Target, a Vibrio polymerase nucleotidyl transferase domain-containing protein: MNMIELREKDLLAITELAQKHLVKGTELWAYGSRVKGTALDTSDLDLVMFTPEGEVNDLPEFLSALQHSNIPIFVQIFDWNYLPQAFKDNFQLKNERLLVV

Starting minibinder, 75 residues: SAARELYLFELARKVARPIEYMDDNAEIYKEILKEIKKLSPAEKKQARKYIVLILKQSASYNPEALEFVKKLLSQ

Predicted starting complex, target first:
């Protein structure tokens, strides 16, 4: 069962761009309102990115691709490796995997 | 505290959100500035670090936001 509140067309578009721009094996995980059941259609999609060990992703490039697409919501993505510990602890309370590249 | 650190990071996210995704304008920033003014000096320094961290991850996407935030925090 899909526990992430997101329109199917937006998921497909995000997946296509992720496959094009991100290193294979990269995971995007959702948190925030869209996994808590409090999202509006206009709510941001809040994601954390996990890059495979030894690999490098160009997150700004991927964010730019999302911005220039037809995806109508803000997709906010943070690299796990640069997040403060308090955020990491809070993230682990409620999250769902959106996709694997 | 962990709750306080999370609050500071969430405040930084609001400051660093790209302008093209803002629904409101100056009123949102006025409210954010009120919250920043309530912070202790140590908390302001930490919030600044979080804002810079967020903007560096997206700086090639919106470099003007980084300069705007630098000006805002220097006041």
């Amino acid at each position: 069962m899909n526990m992430i509140e997101l329109r199917e067309k937006d998921l497909l578009a995000i997946t296509e761009l992720a496959q094009k721009h991100l290193v294979k094996g990269t995971e995007l995980w959702a948190y925030g309102s869209r996994v808590k059941g409090t999202a509006l259609d206009t709510s941001d999609l809040d994601l954390v990115m996990f890059t495979p060990e030894g690999e490098v992703n160009d997150l700004p490039e991927f964010l730019s691709a999302l911005q220039h697409s037809n995806i109508p919501i803000f997709v906010q993505i943070f690299d796990w490796n640069y997040l403060p510990q308090a955020f990491k602890d809070n993230f682990q309370l409620k999250n769902e995997r959106l996709l694997v590249v | 505290s962990a709750a306080r650190e999370l609050y500071l990071f969430e405040l930084a996210r609001k400051v660093a959100r790209p302008i093209e995704y803002m629904d409101d304008n100056a009123e949102i920033y006025k409210e954010i500035l009120k919250e920043i003014k309530k912070l202790s000096p140590a908390e302001k320094k930490q919030a600044r670090k979080y804002i810079v961290l967020i903007l560096k991850q997206s700086a090639s996407y919106n470099p003007e936001a980084l300069e705007f935030v630098k000006k805002l925090l220097s006041q």

The site on the target combines a strand carrying Phe78, a nonpolar stretch around Pro84 and Phe87, an acidic pair (Asp44 and Asp46), and an edge formed by Gln67 and Phe74. The binder meets it with helix 1 (Leu6, Phe9, Arg13), the following loop (Arg17, Pro18, Glu20, Tyr21) and helix 3 (Tyr50, Leu53, Ile54, Gln57). Every structure here, and every gain or loss in binding, is computed rather than measured. Each round modifies the current lead and is compared with it.

## Round 1: position 13

For arginine 13 to lysine, predicted binding to the target is higher, and this becomes the current lead. Both helix 1 side chains form a salt bridge with target Asp46 and lie against target Phe78. Lysine's slimmer tip may fit better, though the contacts show no difference.

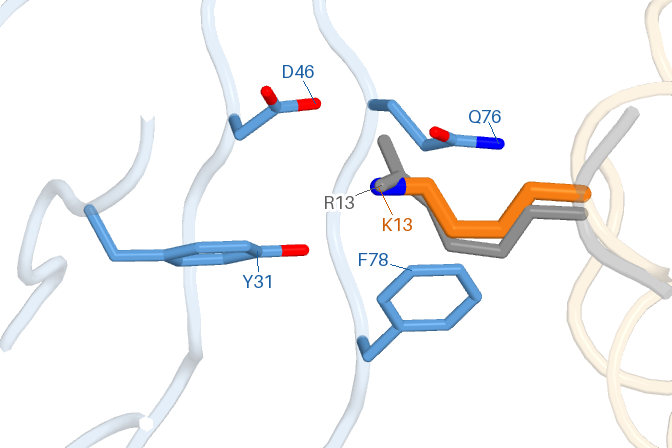
Arginine 13 (gray) to lysine (orange), with target Tyr31, Asp46, Gln76 and Phe78 in blue. Each close-up shows one of several predicted models, with close polar atoms joined by dashes; some don't hold up in repeat predictions, and the text doesn't count them.

## Round 2: position 20

Glutamate 20 to threonine is predicted to be unfavorable for binding. The loop glutamate grazes target Gln67, while threonine makes no lasting contact, and binder Tyr21 loses target Gln67 and Phe74. A short, branched side chain may disturb the loop.

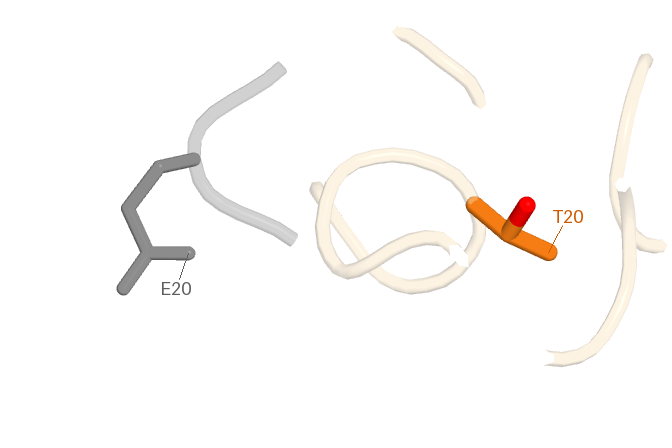
Glutamate 20 to threonine, with the old binder overlaid on the new pose.

## Round 3: positions 54 and 57

Introducing isoleucine 54 to phenylalanine and glutamine 57 to leucine sharply lowers predicted affinity. Both original helix 3 residues touch target Phe78, and Gln57 hydrogen-bonds to the backbone of target Asp79, which leucine's side chain cannot do. The variant cannot be placed reliably, so its contacts are unknown.

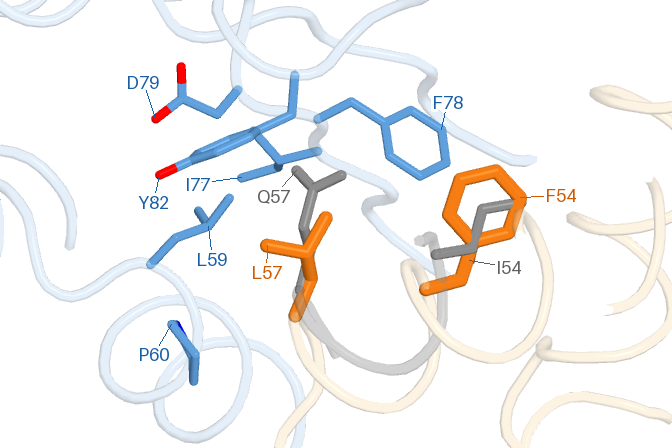
Isoleucine 54 to phenylalanine and glutamine 57 to leucine, near target Ile77, Phe78, Asp79 and Tyr82.

## Round 4: position 54

For isoleucine 54 to phenylalanine alone, modelled binding is much lower. The ring still meets target Phe78, and helix 1 even adds contacts with target Ala86 and Gln76. The contacts don't explain the drop, but the ring may be too bulky here.

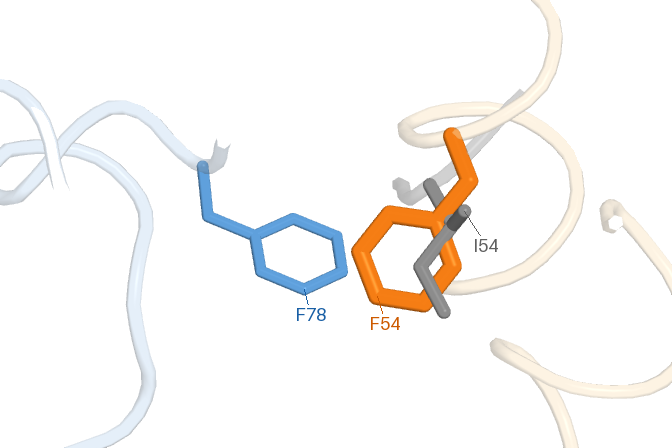
Isoleucine 54 to phenylalanine, beside target Phe78.

## Round 5: position 50

Tyrosine 50 to phenylalanine is favorable for predicted binding and is kept. Either helix 3 ring rests against target Pro84, so shedding the hydroxyl plausibly suits a nonpolar spot. Binder Glu5 also gains contact with target Ala86, including a hydrogen bond to its backbone, and binder Gln57 reaches target Tyr82.

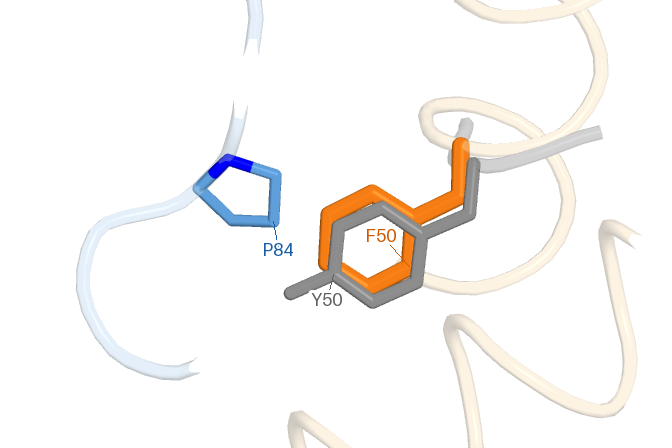
Tyrosine 50 to phenylalanine, beside target Pro84.

## Round 6: position 15

Introducing valine 15 to leucine lowers the expected affinity. Neither helix 1 residue holds a contact with the target, so any cause is probably within the binder's own packing.

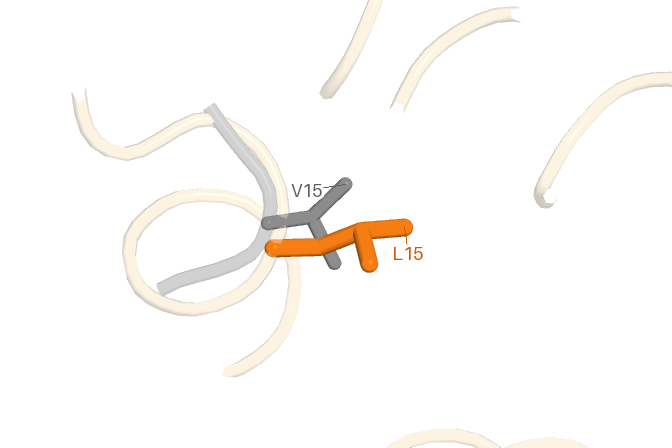
Valine 15 to leucine, with no target residue close enough to draw.

## Round 7: position 18

For proline 18 to methionine, predicted binding is far lower. The loop proline sits against target Phe74, and methionine gives that up. Binder Tyr21 also loses target Gln67, and binder Ala59 loses target Leu63. Proline's rigid ring likely both shapes the loop and supplies a contact surface.

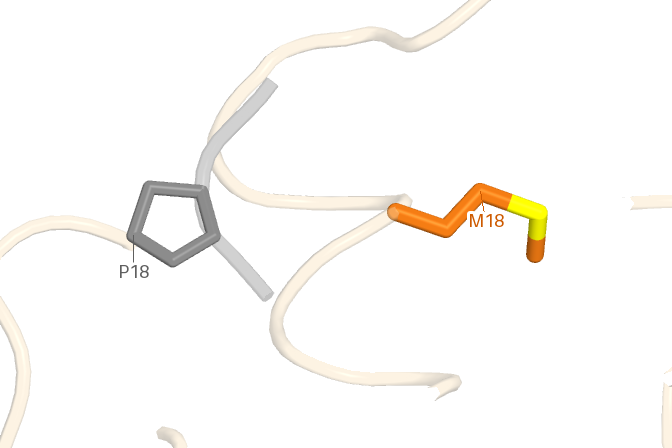
Proline 18 to methionine, with the old binder overlaid on the new pose.

## Round 8: positions 2 and 54

Alanine 2 to arginine with isoleucine 54 to valine is computed to be favorable, and both enter the current lead. In helix 1, Ala2 only brushes target Ala86, whereas arginine also reaches lightly to target Asp89 and Asn90, perhaps helped by the aspartate's opposite charge. Valine keeps the contact with target Phe78.

The binder repositions, with Lys13 regaining its salt bridge to target Asp46 and engaging target Gln76, while Glu5, Leu6 and Phe9 give up some contacts. Neither change can be credited alone.

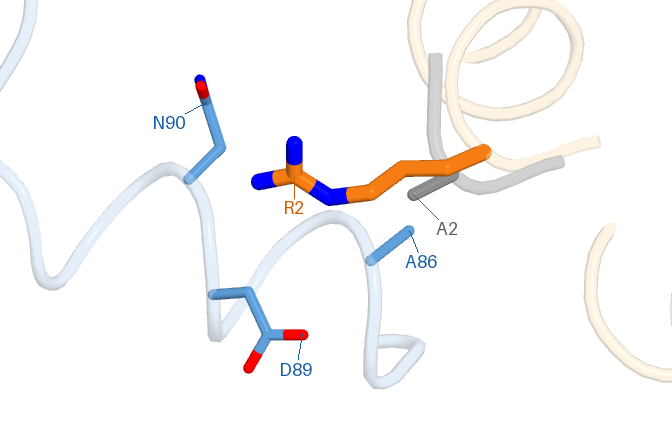
Alanine 2 to arginine, near target Ala86, Asp89 and Asn90.

## Round 9: position 6

Introducing leucine 6 to glutamine greatly lowers predicted affinity. Leucine lies against target Ala86 and Asn90, while glutamine only skims these and Phe87. This part of helix 1 appears to need a snug nonpolar surface, which an amide supplies poorly.

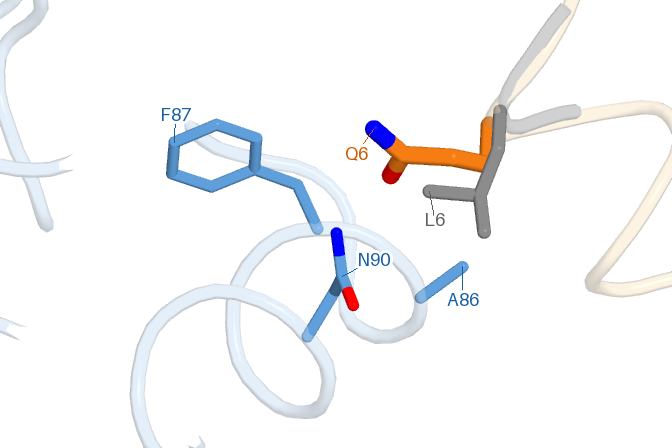
Leucine 6 to glutamine, near target Ala86, Phe87 and Asn90.

## Round 10: positions 25 and 56

For asparagine 25 to leucine with lysine 56 to arginine, modelled binding is far lower. These positions, in helices 2 and 3, stay off the target before and after. Contacts shuffle elsewhere: binder Leu6 loses target Asn90, and binder Phe9 trades target Pro84 for Phe78 and Leu83. The effect seems indirect and cannot be assigned to either change.

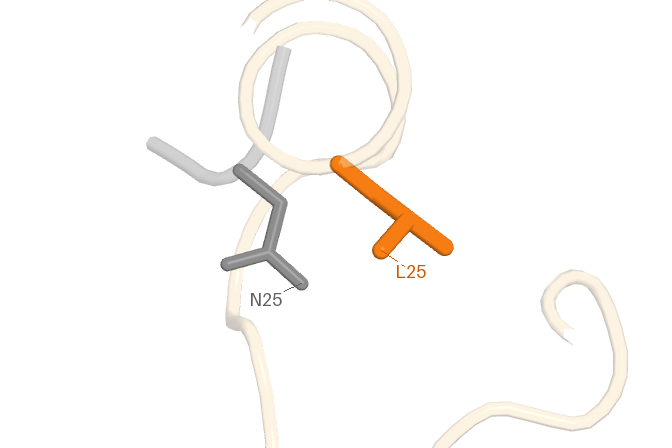
Asparagine 25 to leucine, with no target residue close enough to draw.

## Round 11: positions 38 and 49

Lysine 38 to glutamate with lysine 49 to glutamate is unfavorable for predicted binding. Neither position (helices 2 and 3) engages the target in either version, but the binder moves and its Lys13 loses the salt bridge to target Asp46. Added negative charge may sit poorly with a site bearing several aspartates.

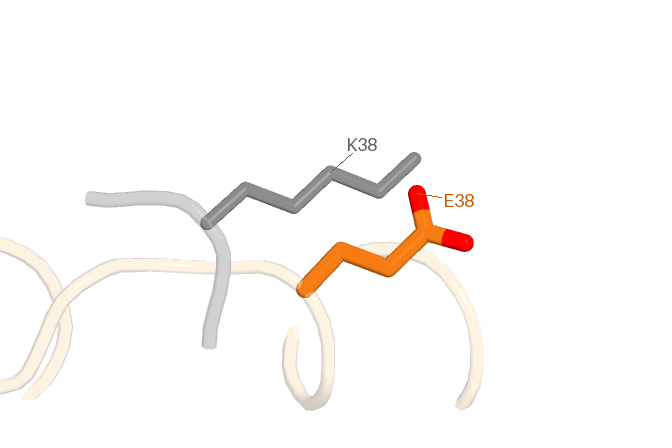
Lysine 38 to glutamate, with the old binder overlaid on the new pose.

## Round 12: positions 22 and 69

Introducing methionine 22 to glycine and valine 69 to isoleucine strongly lowers computed affinity. Old and new residues, in helices 2 and 4, all lack lasting target contacts. Binder Lys13 loses target Asp46 and its packing with Gln76, despite some gains elsewhere. Glycine could loosen helix 2, but the changes are not tested separately.

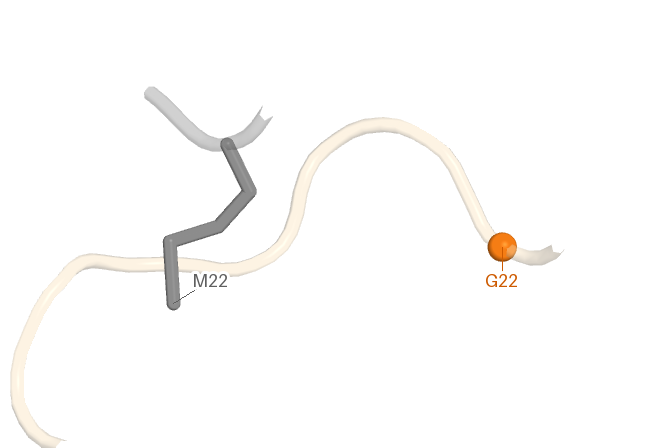
Methionine 22 to glycine, with the old binder overlaid on the new pose.

## Round 13: positions 5 and 20

For glutamate 5 to leucine with glutamate 20 to methionine, predicted binding is higher, and the pair is carried forward. Leucine keeps helix 1 against target Ala86, plausibly a better match for a methyl group. Methionine drops the faint touch on target Gln67, so that contact seems dispensable.

Binder Arg17 gains packing with target Asp44, and binder Gln46 engages target Pro84 and the Gln85 backbone, while a few other contacts lapse. Removing negative charge may also help, though the credit cannot be divided.

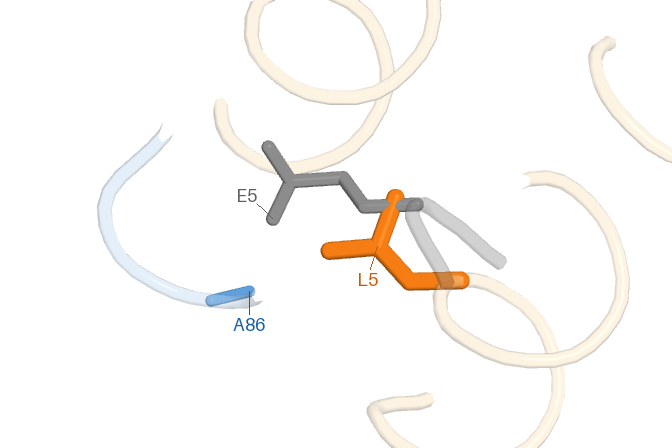
Glutamate 5 to leucine, beside target Ala86.

## Round 14: position 58

Serine 58 to leucine is expected to be unfavorable for binding. Neither helix 3 residue engages the target. Binder Arg17 loses its packing with target Asp44, while binder Lys13 and Pro18 regain contacts, leaving no clear explanation.

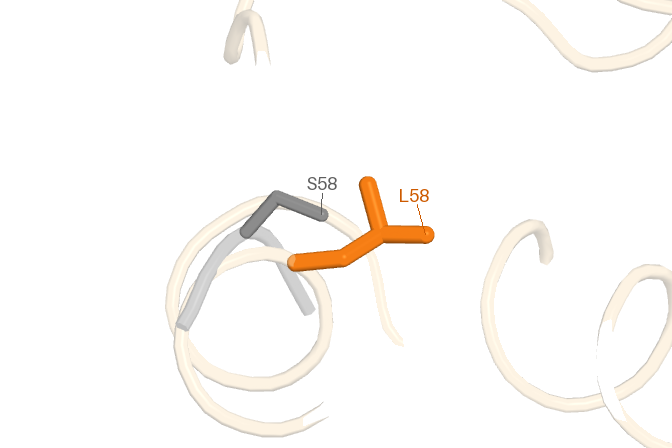
Serine 58 to leucine, with no target residue close enough to draw.

## Round 15: positions 10 and 58

Introducing glutamate 10 to aspartate with serine 58 to leucine lowers modelled affinity. Position 10, in helix 1, also stays off the target. New contacts from binder Lys13 and Tyr61 don't account for a decline, but Leu58 is already unfavorable alone.

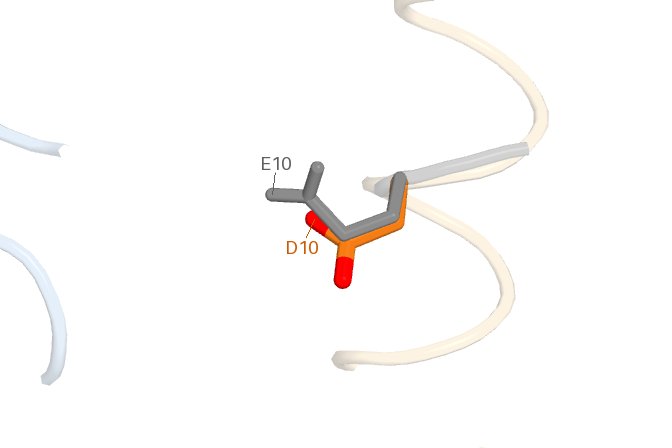
Glutamate 10 to aspartate, with no target residue close enough to draw.

## Round 16: positions 35 and 58

For glutamate 35 to alanine with serine 58 to leucine, predicted binding is lower. Position 35, in helix 2, makes no lasting target contact either way, and binder Arg17 again loses its packing with target Asp44. Leu58 is the common suspect, so this says little about alanine.

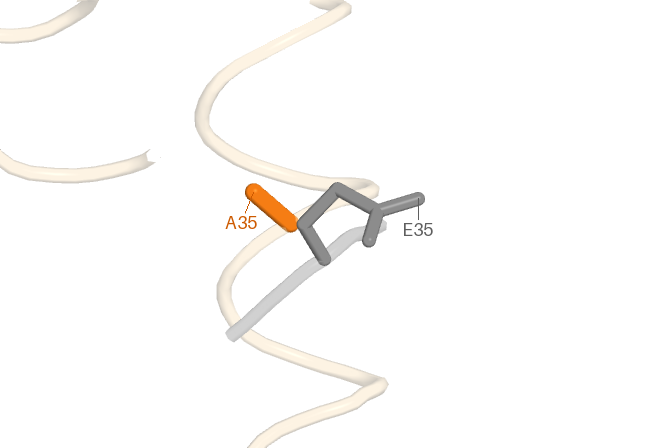
Glutamate 35 to alanine, with no target residue close enough to draw.

## Round 17: positions 16 and 49

Alanine 16 to methionine with lysine 49 to isoleucine is predicted to be unfavorable. In helix 1, alanine just reaches target Phe74 and Gln76, while methionine presses against both and Phe78. Isoleucine keeps the contact Lys49 now makes with target Pro84. However, binder Arg17 loses packing with target Asp44, and binder Gln57 loses target Leu63. Extra bulk may displace neighbors, or the lost positive charge may matter.

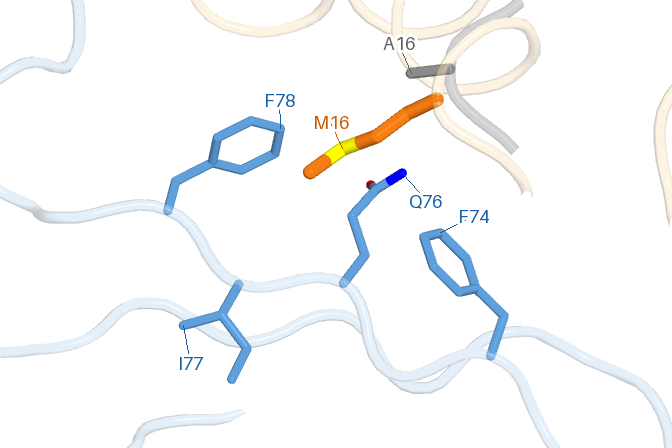
Alanine 16 to methionine, near target Phe74, Gln76, Ile77 and Phe78.

## What the target wants

The best design comes from round 13 and carries Arg2, Leu5, Lys13, Met20, Phe50 and Val54. Its predicted binding is far better than the start's, with a confidently modelled interface.

Final sequence: SRARLLYLFELAKKVARPIMYMDDNAEIYKEILKEIKKLSPAEKKQARKFIVLVLKQSASYNPEALEFVKKLLSQ

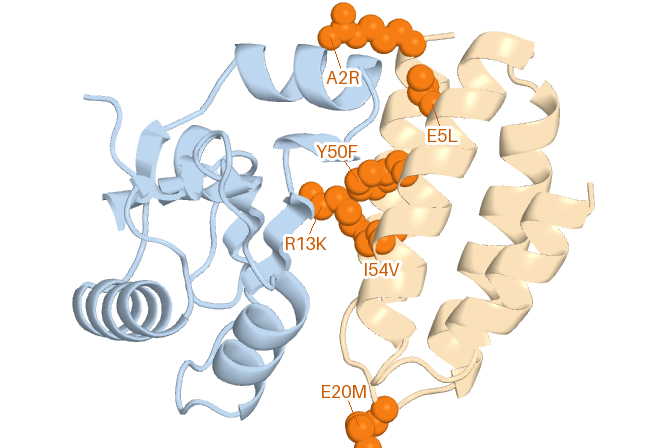
The final complex, with the target pale blue, the binder pale orange and side chains that differ from the start as orange spheres.

The predictions favor nonpolar binder side chains over the target surface from Phe78 to Asn90: Leu5, Leu6 and Phe9 in helix 1, and Phe50, Leu53 and a modest aliphatic residue at 54 in helix 3. They favor positive charge facing the acidic pair, with binder Lys13 at target Asp46 and binder Arg17 at target Asp44, and a proline at 18 against target Phe74. Binder Gln46 and Gln57 add hydrogen bonds to the target backbone, although neither is tested alone.

The predictions argue against glutamine at 6, methionine at 18, threonine at 20, phenylalanine at 54, and reversing the charges at 38 and 49 together. They also disfavor leucine at 15 and 58, so positions away from the target deserve care too.